Engineer: A histidine on one of the target's helices meets both the first and third helices of this 64-residue minibinder. The target is an HTH cro/C1-type domain-containing protein from Lysinibacillus.

Target sequence: MDEKLINQTELAKMLGVSVSTIARYREKFQYFLGTFSQPMGNSVLFNELEVDAMTYAKHRVSGTVFMLDAVKKAIKKFYGIDVQDVGCENCAMLESEIAYKDEVIRQQHTLLSTLTARSIK

Starting binder: NDDDFDLFYAVDVMEAFVEAGGSEAGLRELARYFRRRFGANYRSYLRYVYERLLRRLRELRRAQ

The predicted pose of the binder on its target:
Amino acid sequence: MDEKLINQTELAKMLGVSVSTIARYREKFQYFLGTFSQPMGNSVLFNELEVDAMTYAKHRVSGTVFMLDAVKKAIKKFYGIDVQDVGCENCAMLESEIAYKDEVIRQQHTLLSTLTARSIK
Amino acid sequence: NDDDFDLFYAVDVMEAFVEAGGSEAGLRELARYFRRRFGANYRSYLRYVYERLLRRLRELRRAQ
Repeated sequence: MDEKLINQTELAKMLGVSVSTIARYREKFQYFLGTFSQPMGNSVLFNELEVDAMTYAKHRVSGTVFMLDAVKKAIKKFYGIDVQDVGCENCAMLESEIAYKDEVIRQQHTLLSTLTARSIK
Repeated sequence: NDDDFDLFYAVDVMEAFVEAGGSEAGLRELARYFRRRFGANYRSYLRYVYERLLRRLRELRRAQ
């Protein structure tokens, strides 16, 4: 009845990963599900289902199974949703975020190249 | 069958044991076995699952 909630630091410790790794998983779950975890003040809280799904995804990651695929498998197992079958209305947002970050990296590389060329003179 | 591996099969077994009305001693033994099986990487998670299922088992017995 009273569900125990786990904060991001506790979950990172439980799973033996960094808090930033937990945040990466959380972002991918949020992308597909629309909502995942509860913000509360300066903390992020996870319920029992979310802890299980995060643990499953982390357990599945290997040299041949990447984080995104592991998250999709966890969503299918714990939420009963096959994100490939239902279409991914949030996939455009993820692709846009990747494209944005790639453009920032490209601009930073261009700036560094320009600054290097000026210094060589 | 790779989906039949392992950590989450163990969690499913413990859940089924509780839903079938298993004893507290039995749940403790299952949890000890699985914590040993999966080593340090998942010991904290399996303790978390055990404590959750122990609470559920006690709730089910109160309802009887």

Analyst: That is His59. Every structure and binding outcome here comes from prediction, not measurement.

Engineer: With Phe8 to Met, Tyr45 to Trp and Arg52 to Asn in the binder, would the complex be more or less stable?

Analyst: Much less stable, by prediction, with no reliable pose. Phe8 originally rests against target Thr55, Tyr56, His59 and Phe78. Tyr45 covers target Met14, Val51 and Thr55 and hydrogen-bonds to Asp52, which also forms a salt bridge with binder Arg52. Any of these replacements could be responsible.

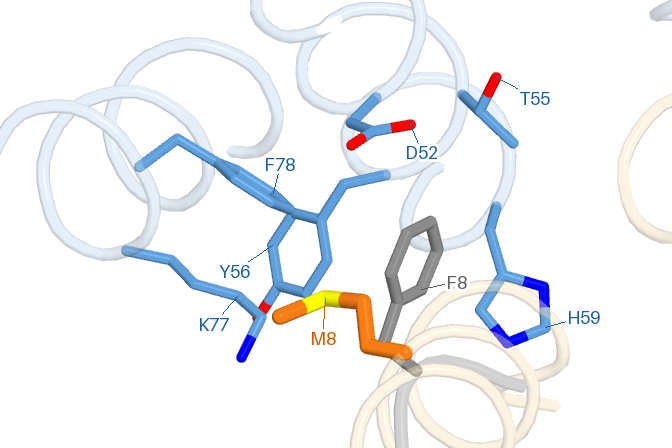
Phe8 to Met, overlaid on the earlier pose near target Tyr56, His59 and Phe78, with the old side chain gray, the new orange and target residues blue. Throughout, dashed lines are the polar contacts of just the one model drawn; the text follows the consensus of the predictions, so the two can differ.

Engineer: Are Phe5 to Tyr, Leu7 to Pro and Tyr33 to Phe bad news for binding?

Analyst: The predicted news is neutral, so the start remains the current lead. Positions 5 and 33 make no lasting target contact. Pro7 touches target His59 as leucine does, and proline is often tolerated near a helix's beginning.

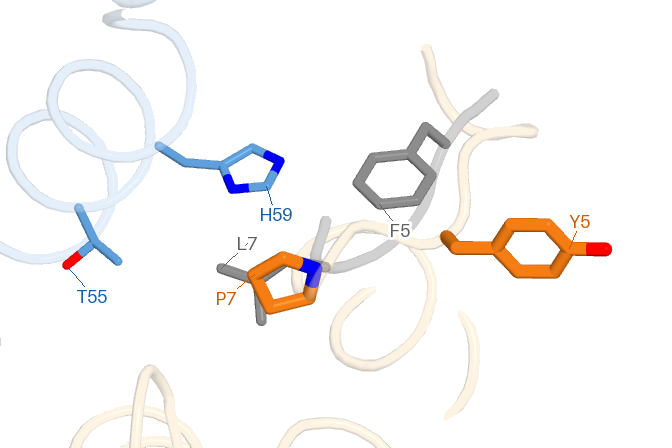
Leu7 to Pro and Phe5 to Tyr, with target Thr55 and His59.

Engineer: Is the binder improved by Tyr42 to Ile, Tyr45 to Phe and Arg55 to Ser?

Analyst: It appears not; predicted binding worsens. These helix 3 replacements remove Tyr42's hydrogen bond to target His59, Tyr45's to Asp52, and Arg55's salt bridge with Glu48. Much of the packing survives, suggesting that the polar links matter.

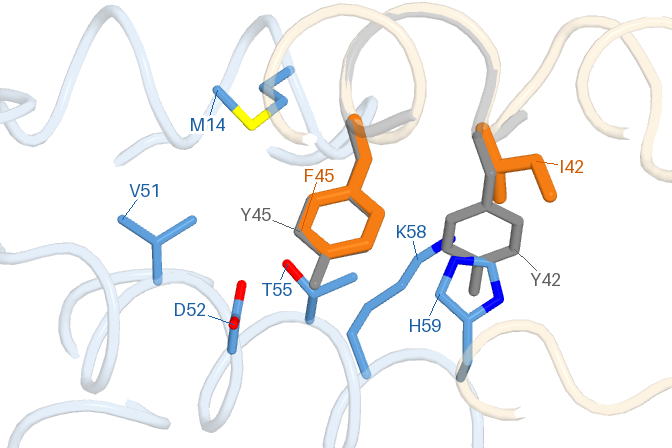
Tyr45 to Phe and Tyr42 to Ile, with target Met14, Asp52 and His59.

Engineer: How do Asp6 to Gln, Phe8 to Pro and Glu59 to Arg compare with the current lead?

Analyst: This mutant probably underperforms it. Pro8 keeps target Tyr56 and His59 but loses Thr55 and Phe78, plausibly because its small ring lacks reach. Binder positions 6 and 59 only graze the target, before and after.

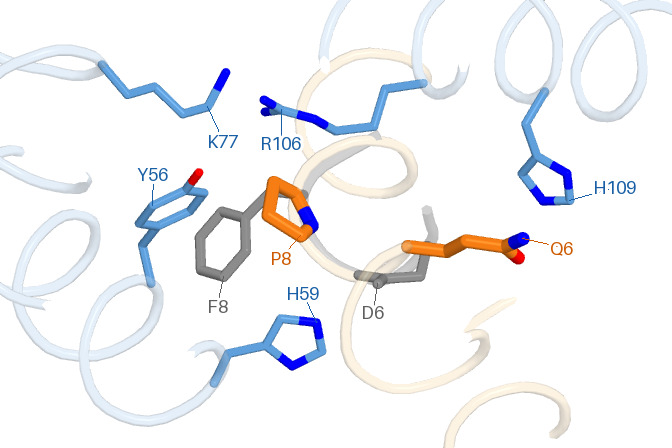
Phe8 to Pro and Asp6 to Gln near target Tyr56 and His59, with the old binder overlaid on the new pose.

Engineer: Would Asp6 to Gln, Tyr48 to His and Arg52 to Asn make the complex more or less stable?

Analyst: Far less stable in the model, which finds no convincing pose. Tyr48 normally lies on target Ile6, Met14 and Val51, a greasy patch that may suit histidine poorly. Asparagine also lacks the charge Arg52 offers target Asp52.

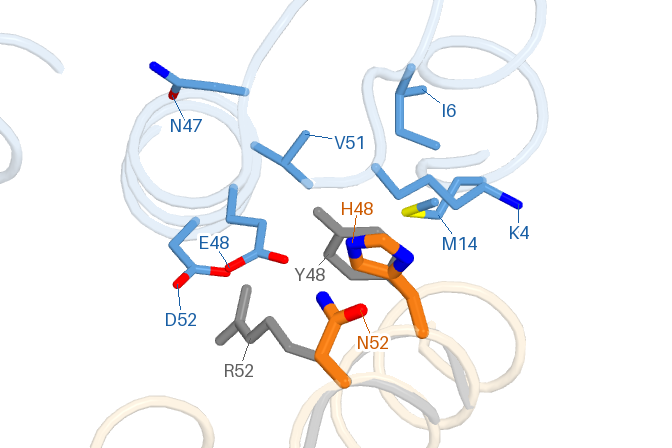
Tyr48 to His and Arg52 to Asn, overlaid on the earlier pose near target Met14, Val51 and Asp52.

Engineer: Is there bad news in Leu7 to Tyr, Phe8 to Arg and Tyr48 to Ala?

Analyst: Yes, predicted binding suffers badly, and placement becomes uncertain. The rings at 8 and 48 give way to a charge and a methyl group, which could weaken both hydrophobic patches. Tyr7's effect beside target His59 cannot be separated out.

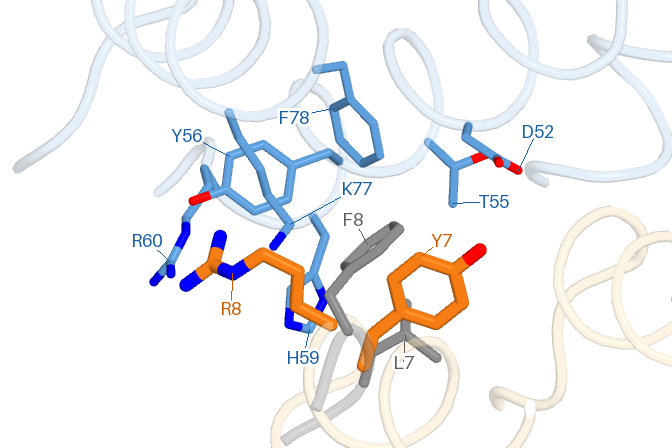
Phe8 to Arg and Leu7 to Tyr, overlaid on the earlier pose near target Tyr56, His59 and Phe78.

Engineer: Do Asp2 to Pro, Asp3 to Glu and Leu7 to Pro improve the binder?

Analyst: Apparently not; the prediction hardly changes. Loop positions 2 and 3 have no steady target partner, and Pro7 retains target His59. Binder Tyr48 loses touch with target Ile6 at no evident cost.

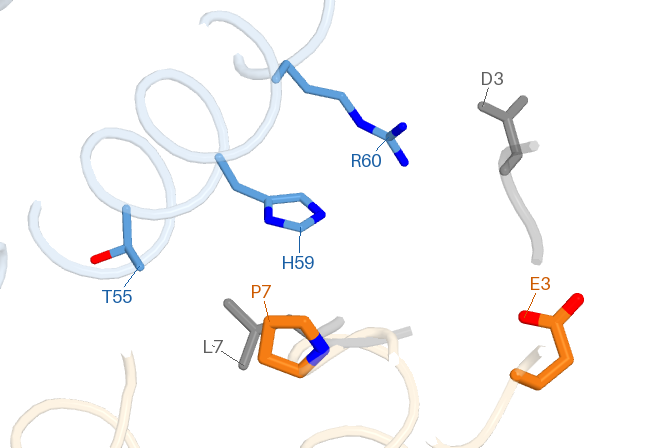
Leu7 to Pro and Asp3 to Glu, with target Thr55, His59 and Arg60.

Engineer: Evaluate Tyr45 to Phe, Tyr48 to Arg and Arg55 to Lys against the current lead.

Analyst: The mutant probably falls far short. Arg48 abandons the hydrophobic patch for salt bridges with target Glu48 and Asp52, and the pose shifts. Phe45 loses target Met14, Val51 and the hydrogen bond to Asp52, while Lys55 lets go of Glu48. The new salt bridges seem not to repay those losses.

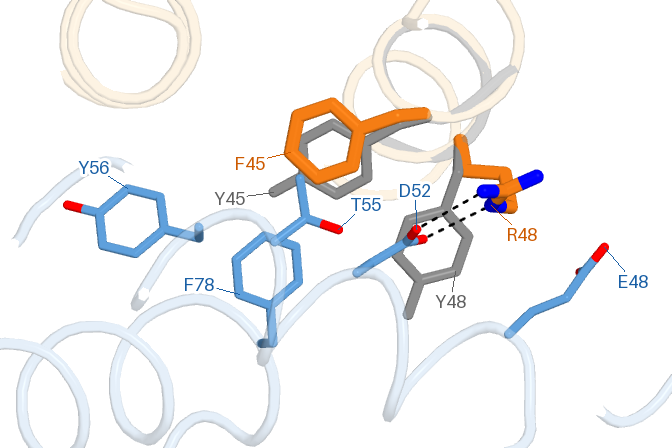
Tyr48 to Arg and Tyr45 to Phe near target Glu48, Asp52 and Thr55, with the old binder overlaid on the new pose.

Engineer: Is the complex more or less stable with Phe5 to Tyr, Asn41 to Glu and Tyr48 to Phe?

Analyst: About equally stable, as modelled. Phe48 keeps target Ile6, Met14 and Val51 and adds Lys4 and Glu48, suggesting the ring matters more than the hydroxyl. Glu41 gains a salt bridge with target Lys58 without a net benefit, and Tyr5 stays off the interface.

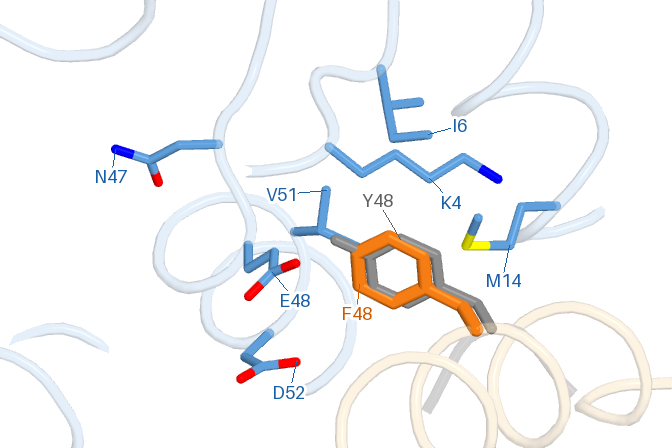
Tyr48 to Phe, with target Ile6, Met14 and Val51.

Engineer: Frankly, are Asp3 to Lys, Arg52 to Gln and Glu59 to Arg bad news?

Analyst: Yes, expected binding drops sharply, with no trustworthy pose. Only Arg52 has substantial contacts to lose, against target Glu48 and Asp52, so neutralizing it is the likeliest cause. The charge reversals could also contribute.

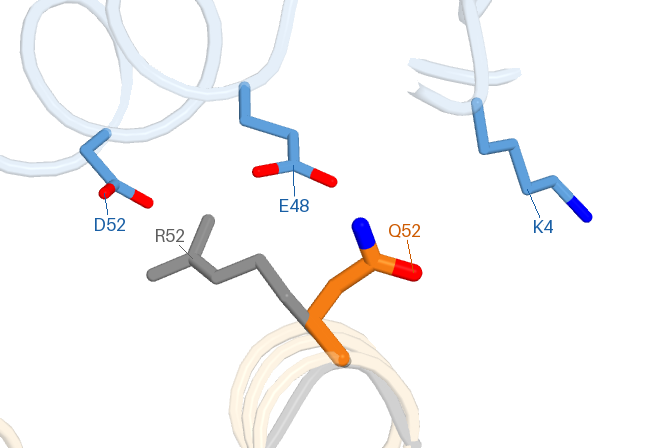
Arg52 to Gln, overlaid on the earlier pose near target Glu48 and Asp52.

Engineer: Is the binder improved by Phe38 to Val, Asn41 to Glu and Arg47 to Glu?

Analyst: It appears so: predicted binding rises, and this mutant becomes the current lead. The contacts do not explain why. Positions 38 and 47 have no steady target contact, and Glu41 only brushes target Met14 and Lys58.

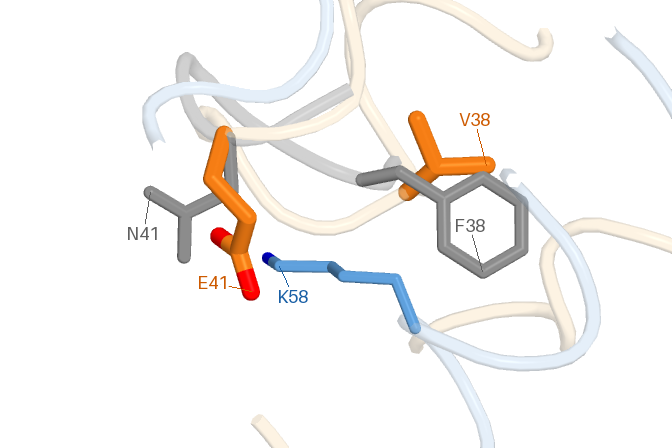
Asn41 to Glu and Phe38 to Val, with target Lys58.

Engineer: How do Leu7 to His, Phe8 to Arg and Tyr42 to Arg measure up?

Analyst: Probably far below the current lead. His7 gains a hydrogen bond to target His59, but the pose shifts and the lead's hydrogen bonds to it from Asp6 and Tyr42 disappear. Arg8 leaves target Thr55, Tyr56 and His59 and lands near Lys77, where like charges may repel.

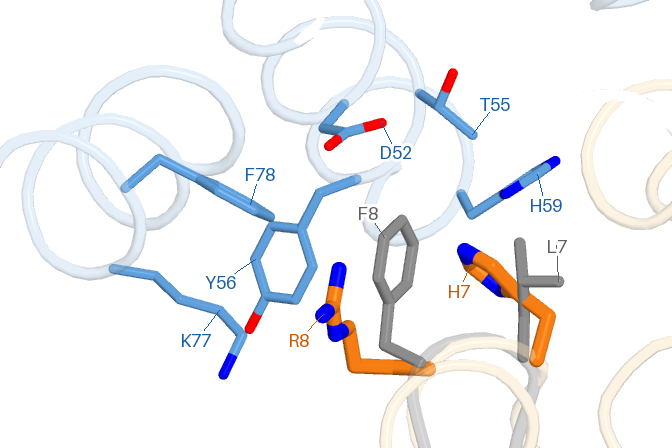
Phe8 to Arg and Leu7 to His, with target His59, Lys77 and Phe78.

Engineer: Would Asp12 to Gln, Tyr42 to Thr and Arg55 to His leave the complex more or less stable?

Analyst: Much less stable, the model suggests. Tyr42 lies against target Lys58 and hydrogen-bonds to His59, whereas the short threonine scarcely reaches His59. His55 loses the salt bridge with target Glu48. Position 12 only skims target Lys77 either way.

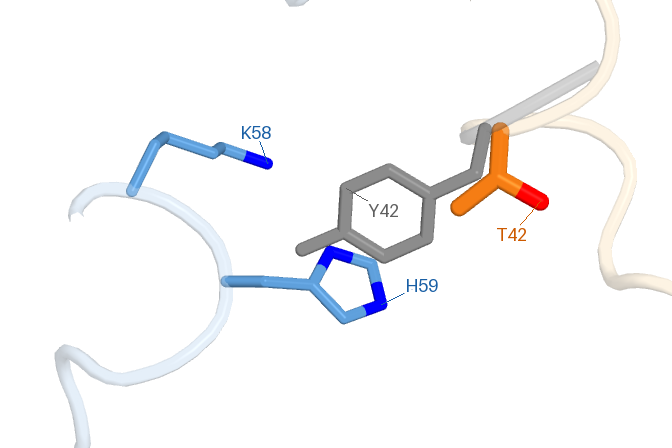
Tyr42 to Thr, with target Lys58 and His59.

Engineer: Do Leu7 to Lys, Tyr48 to Glu and Arg55 to Ile spell trouble?

Analyst: Yes, predicted binding falls steeply, and no dependable pose emerges. Glu48 would bring a negative charge to the hydrophobic patch, near the target's own Glu48, while Ile55 cannot form a salt bridge. Lys7 also alters a neighbor of target His59.

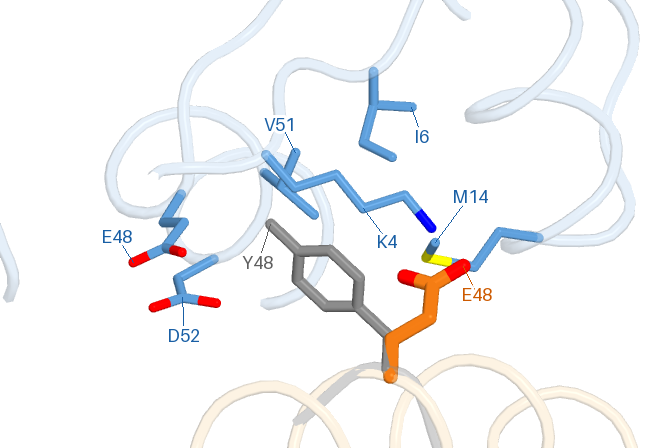
Tyr48 to Glu, overlaid on the earlier pose near target Met14, Glu48 and Val51.

Engineer: Do Asp2 to Pro, Asp4 to Thr and Leu7 to Pro make a better binder?

Analyst: They appear to: predicted binding improves, making this the current lead. Pro7 keeps target His59, positions 2 and 4 stay off the interface, and Tyr48 loses target Ile6. Those contacts leave the gain unexplained. Both prolines appear in an earlier neutral mutant, so Thr4 or the changed background may matter.

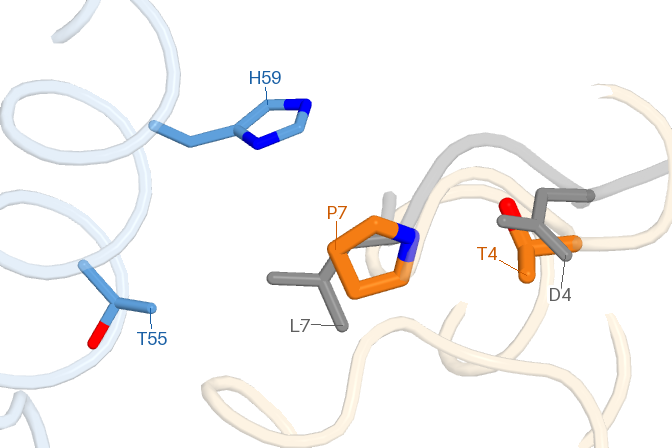
Leu7 to Pro and Asp4 to Thr, with target Thr55 and His59.

Engineer: Evaluate Ser44 to Asp, Tyr48 to Asn and Arg52 to Tyr.

Analyst: They probably underperform the current lead by a wide margin, and the pose is unresolved. Ser44 and Tyr48 both touch target Met14, which likely disfavors a charge or a small amide. Tyr52 also forfeits the salt bridge with target Asp52.

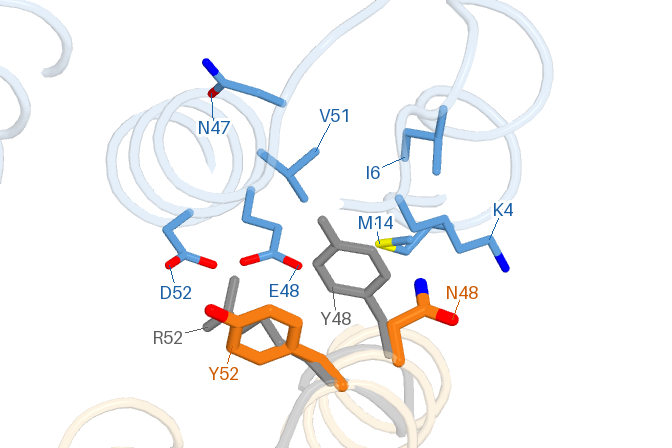
Tyr48 to Asn and Arg52 to Tyr, overlaid on the earlier pose near target Met14, Glu48 and Asp52.

Engineer: More or less stable with Phe8 to Asp, Arg52 to Gln and Arg55 to Tyr?

Analyst: Far less stable, by prediction, with no credible pose. Aspartate seems a poor substitute for a ring among target Tyr56, His59 and Phe78, and the arginines that pair with target Asp52 and Glu48 are both gone.

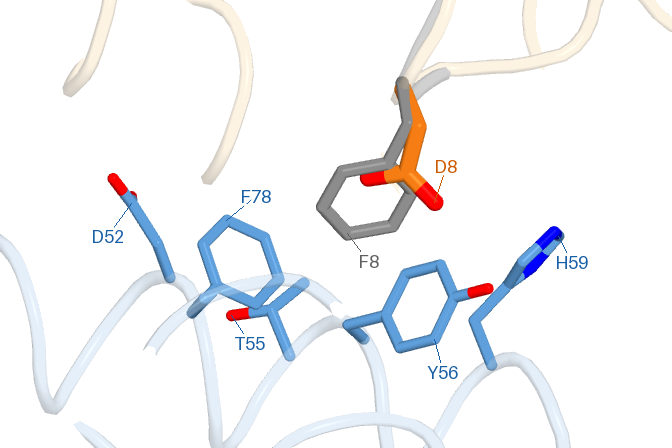
Phe8 to Asp, overlaid on the earlier pose near target Tyr56, His59 and Phe78.

Engineer: Are Phe8 to Met, Ser44 to Tyr and Arg52 to Lys bad news?

Analyst: Yes, modelled binding suffers greatly, and the binder cannot be placed reliably. Methionine stays hydrophobic and lysine positive, but they lack the flat ring and guanidinium group that may fit here. Tyr44 could also crowd target Met14, so the cause is open.

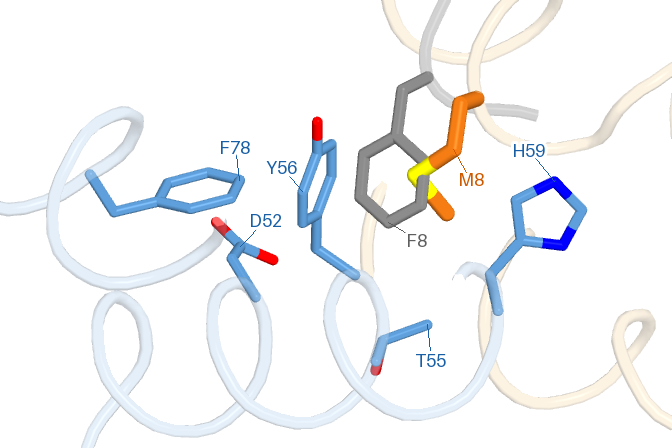
Phe8 to Met, with target Thr55, Tyr56, His59 and Phe78.

Engineer: Is the binder improved by Phe5 to Tyr, Glu19 to Asp and Glu59 to Ala?

Analyst: It appears not; predicted binding is about the same, and the current lead stands. None of these positions holds a target contact, before or after.

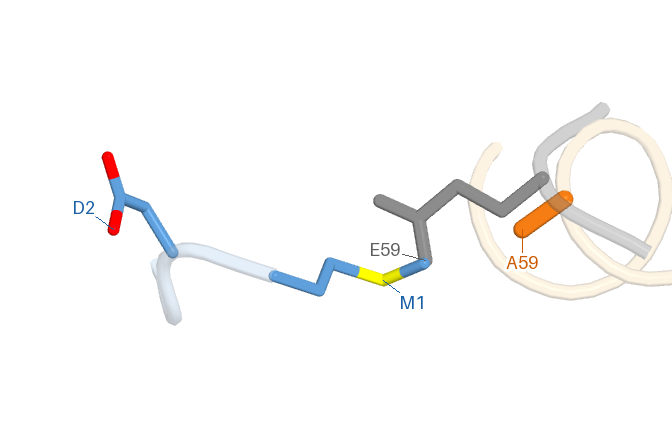
Glu59 to Ala, with target Met1 and Asp2.

Engineer: Which design comes out best overall?

Analyst: The one carrying Asp2 to Pro, Asp4 to Thr, Leu7 to Pro, Phe38 to Val, Asn41 to Glu and Arg47 to Glu. It is predicted to bind far better than the start, with a confidently modelled interface.

Final binder: NPDTFDPFYAVDVMEAFVEAGGSEAGLRELARYFRRRVGAEYRSYLEYVYERLLRRLRELRRAQ

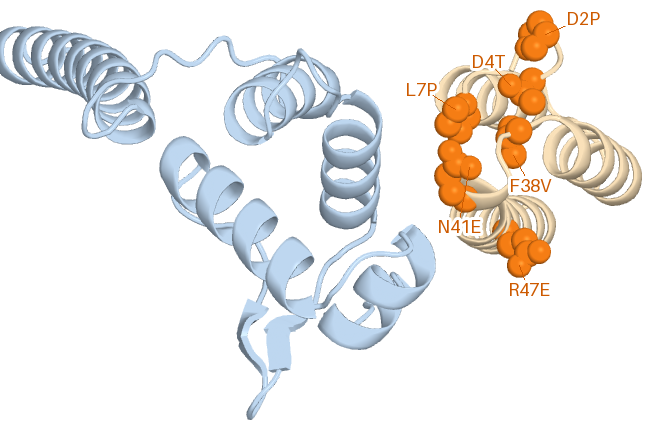
The final complex, with the target pale blue, the binder pale orange and side chains that differ from the start as orange spheres.

Engineer: What does this target want from a binder?

Analyst: The predictions favor aromatic packing supported by polar links. Binder Phe8 fits against target Thr55, Tyr56, His59 and Phe78. Target His59 also takes packing from Pro7 and hydrogen bonds from Asp6 and Tyr42. Target Met14 and Val51 suit binder Tyr45, which hydrogen-bonds to Asp52, and tyrosine or phenylalanine at 48, with a small Ser44 alongside. Binder Arg52 and Arg55 pair with target Asp52 and Glu48, respectively.

The predictions disfavor mutants that shrink or charge those aromatic positions or replace those arginines, although grouped replacements leave individual contributions uncertain. The predicted gains come from changes around the edges and away from the interface, with that core intact.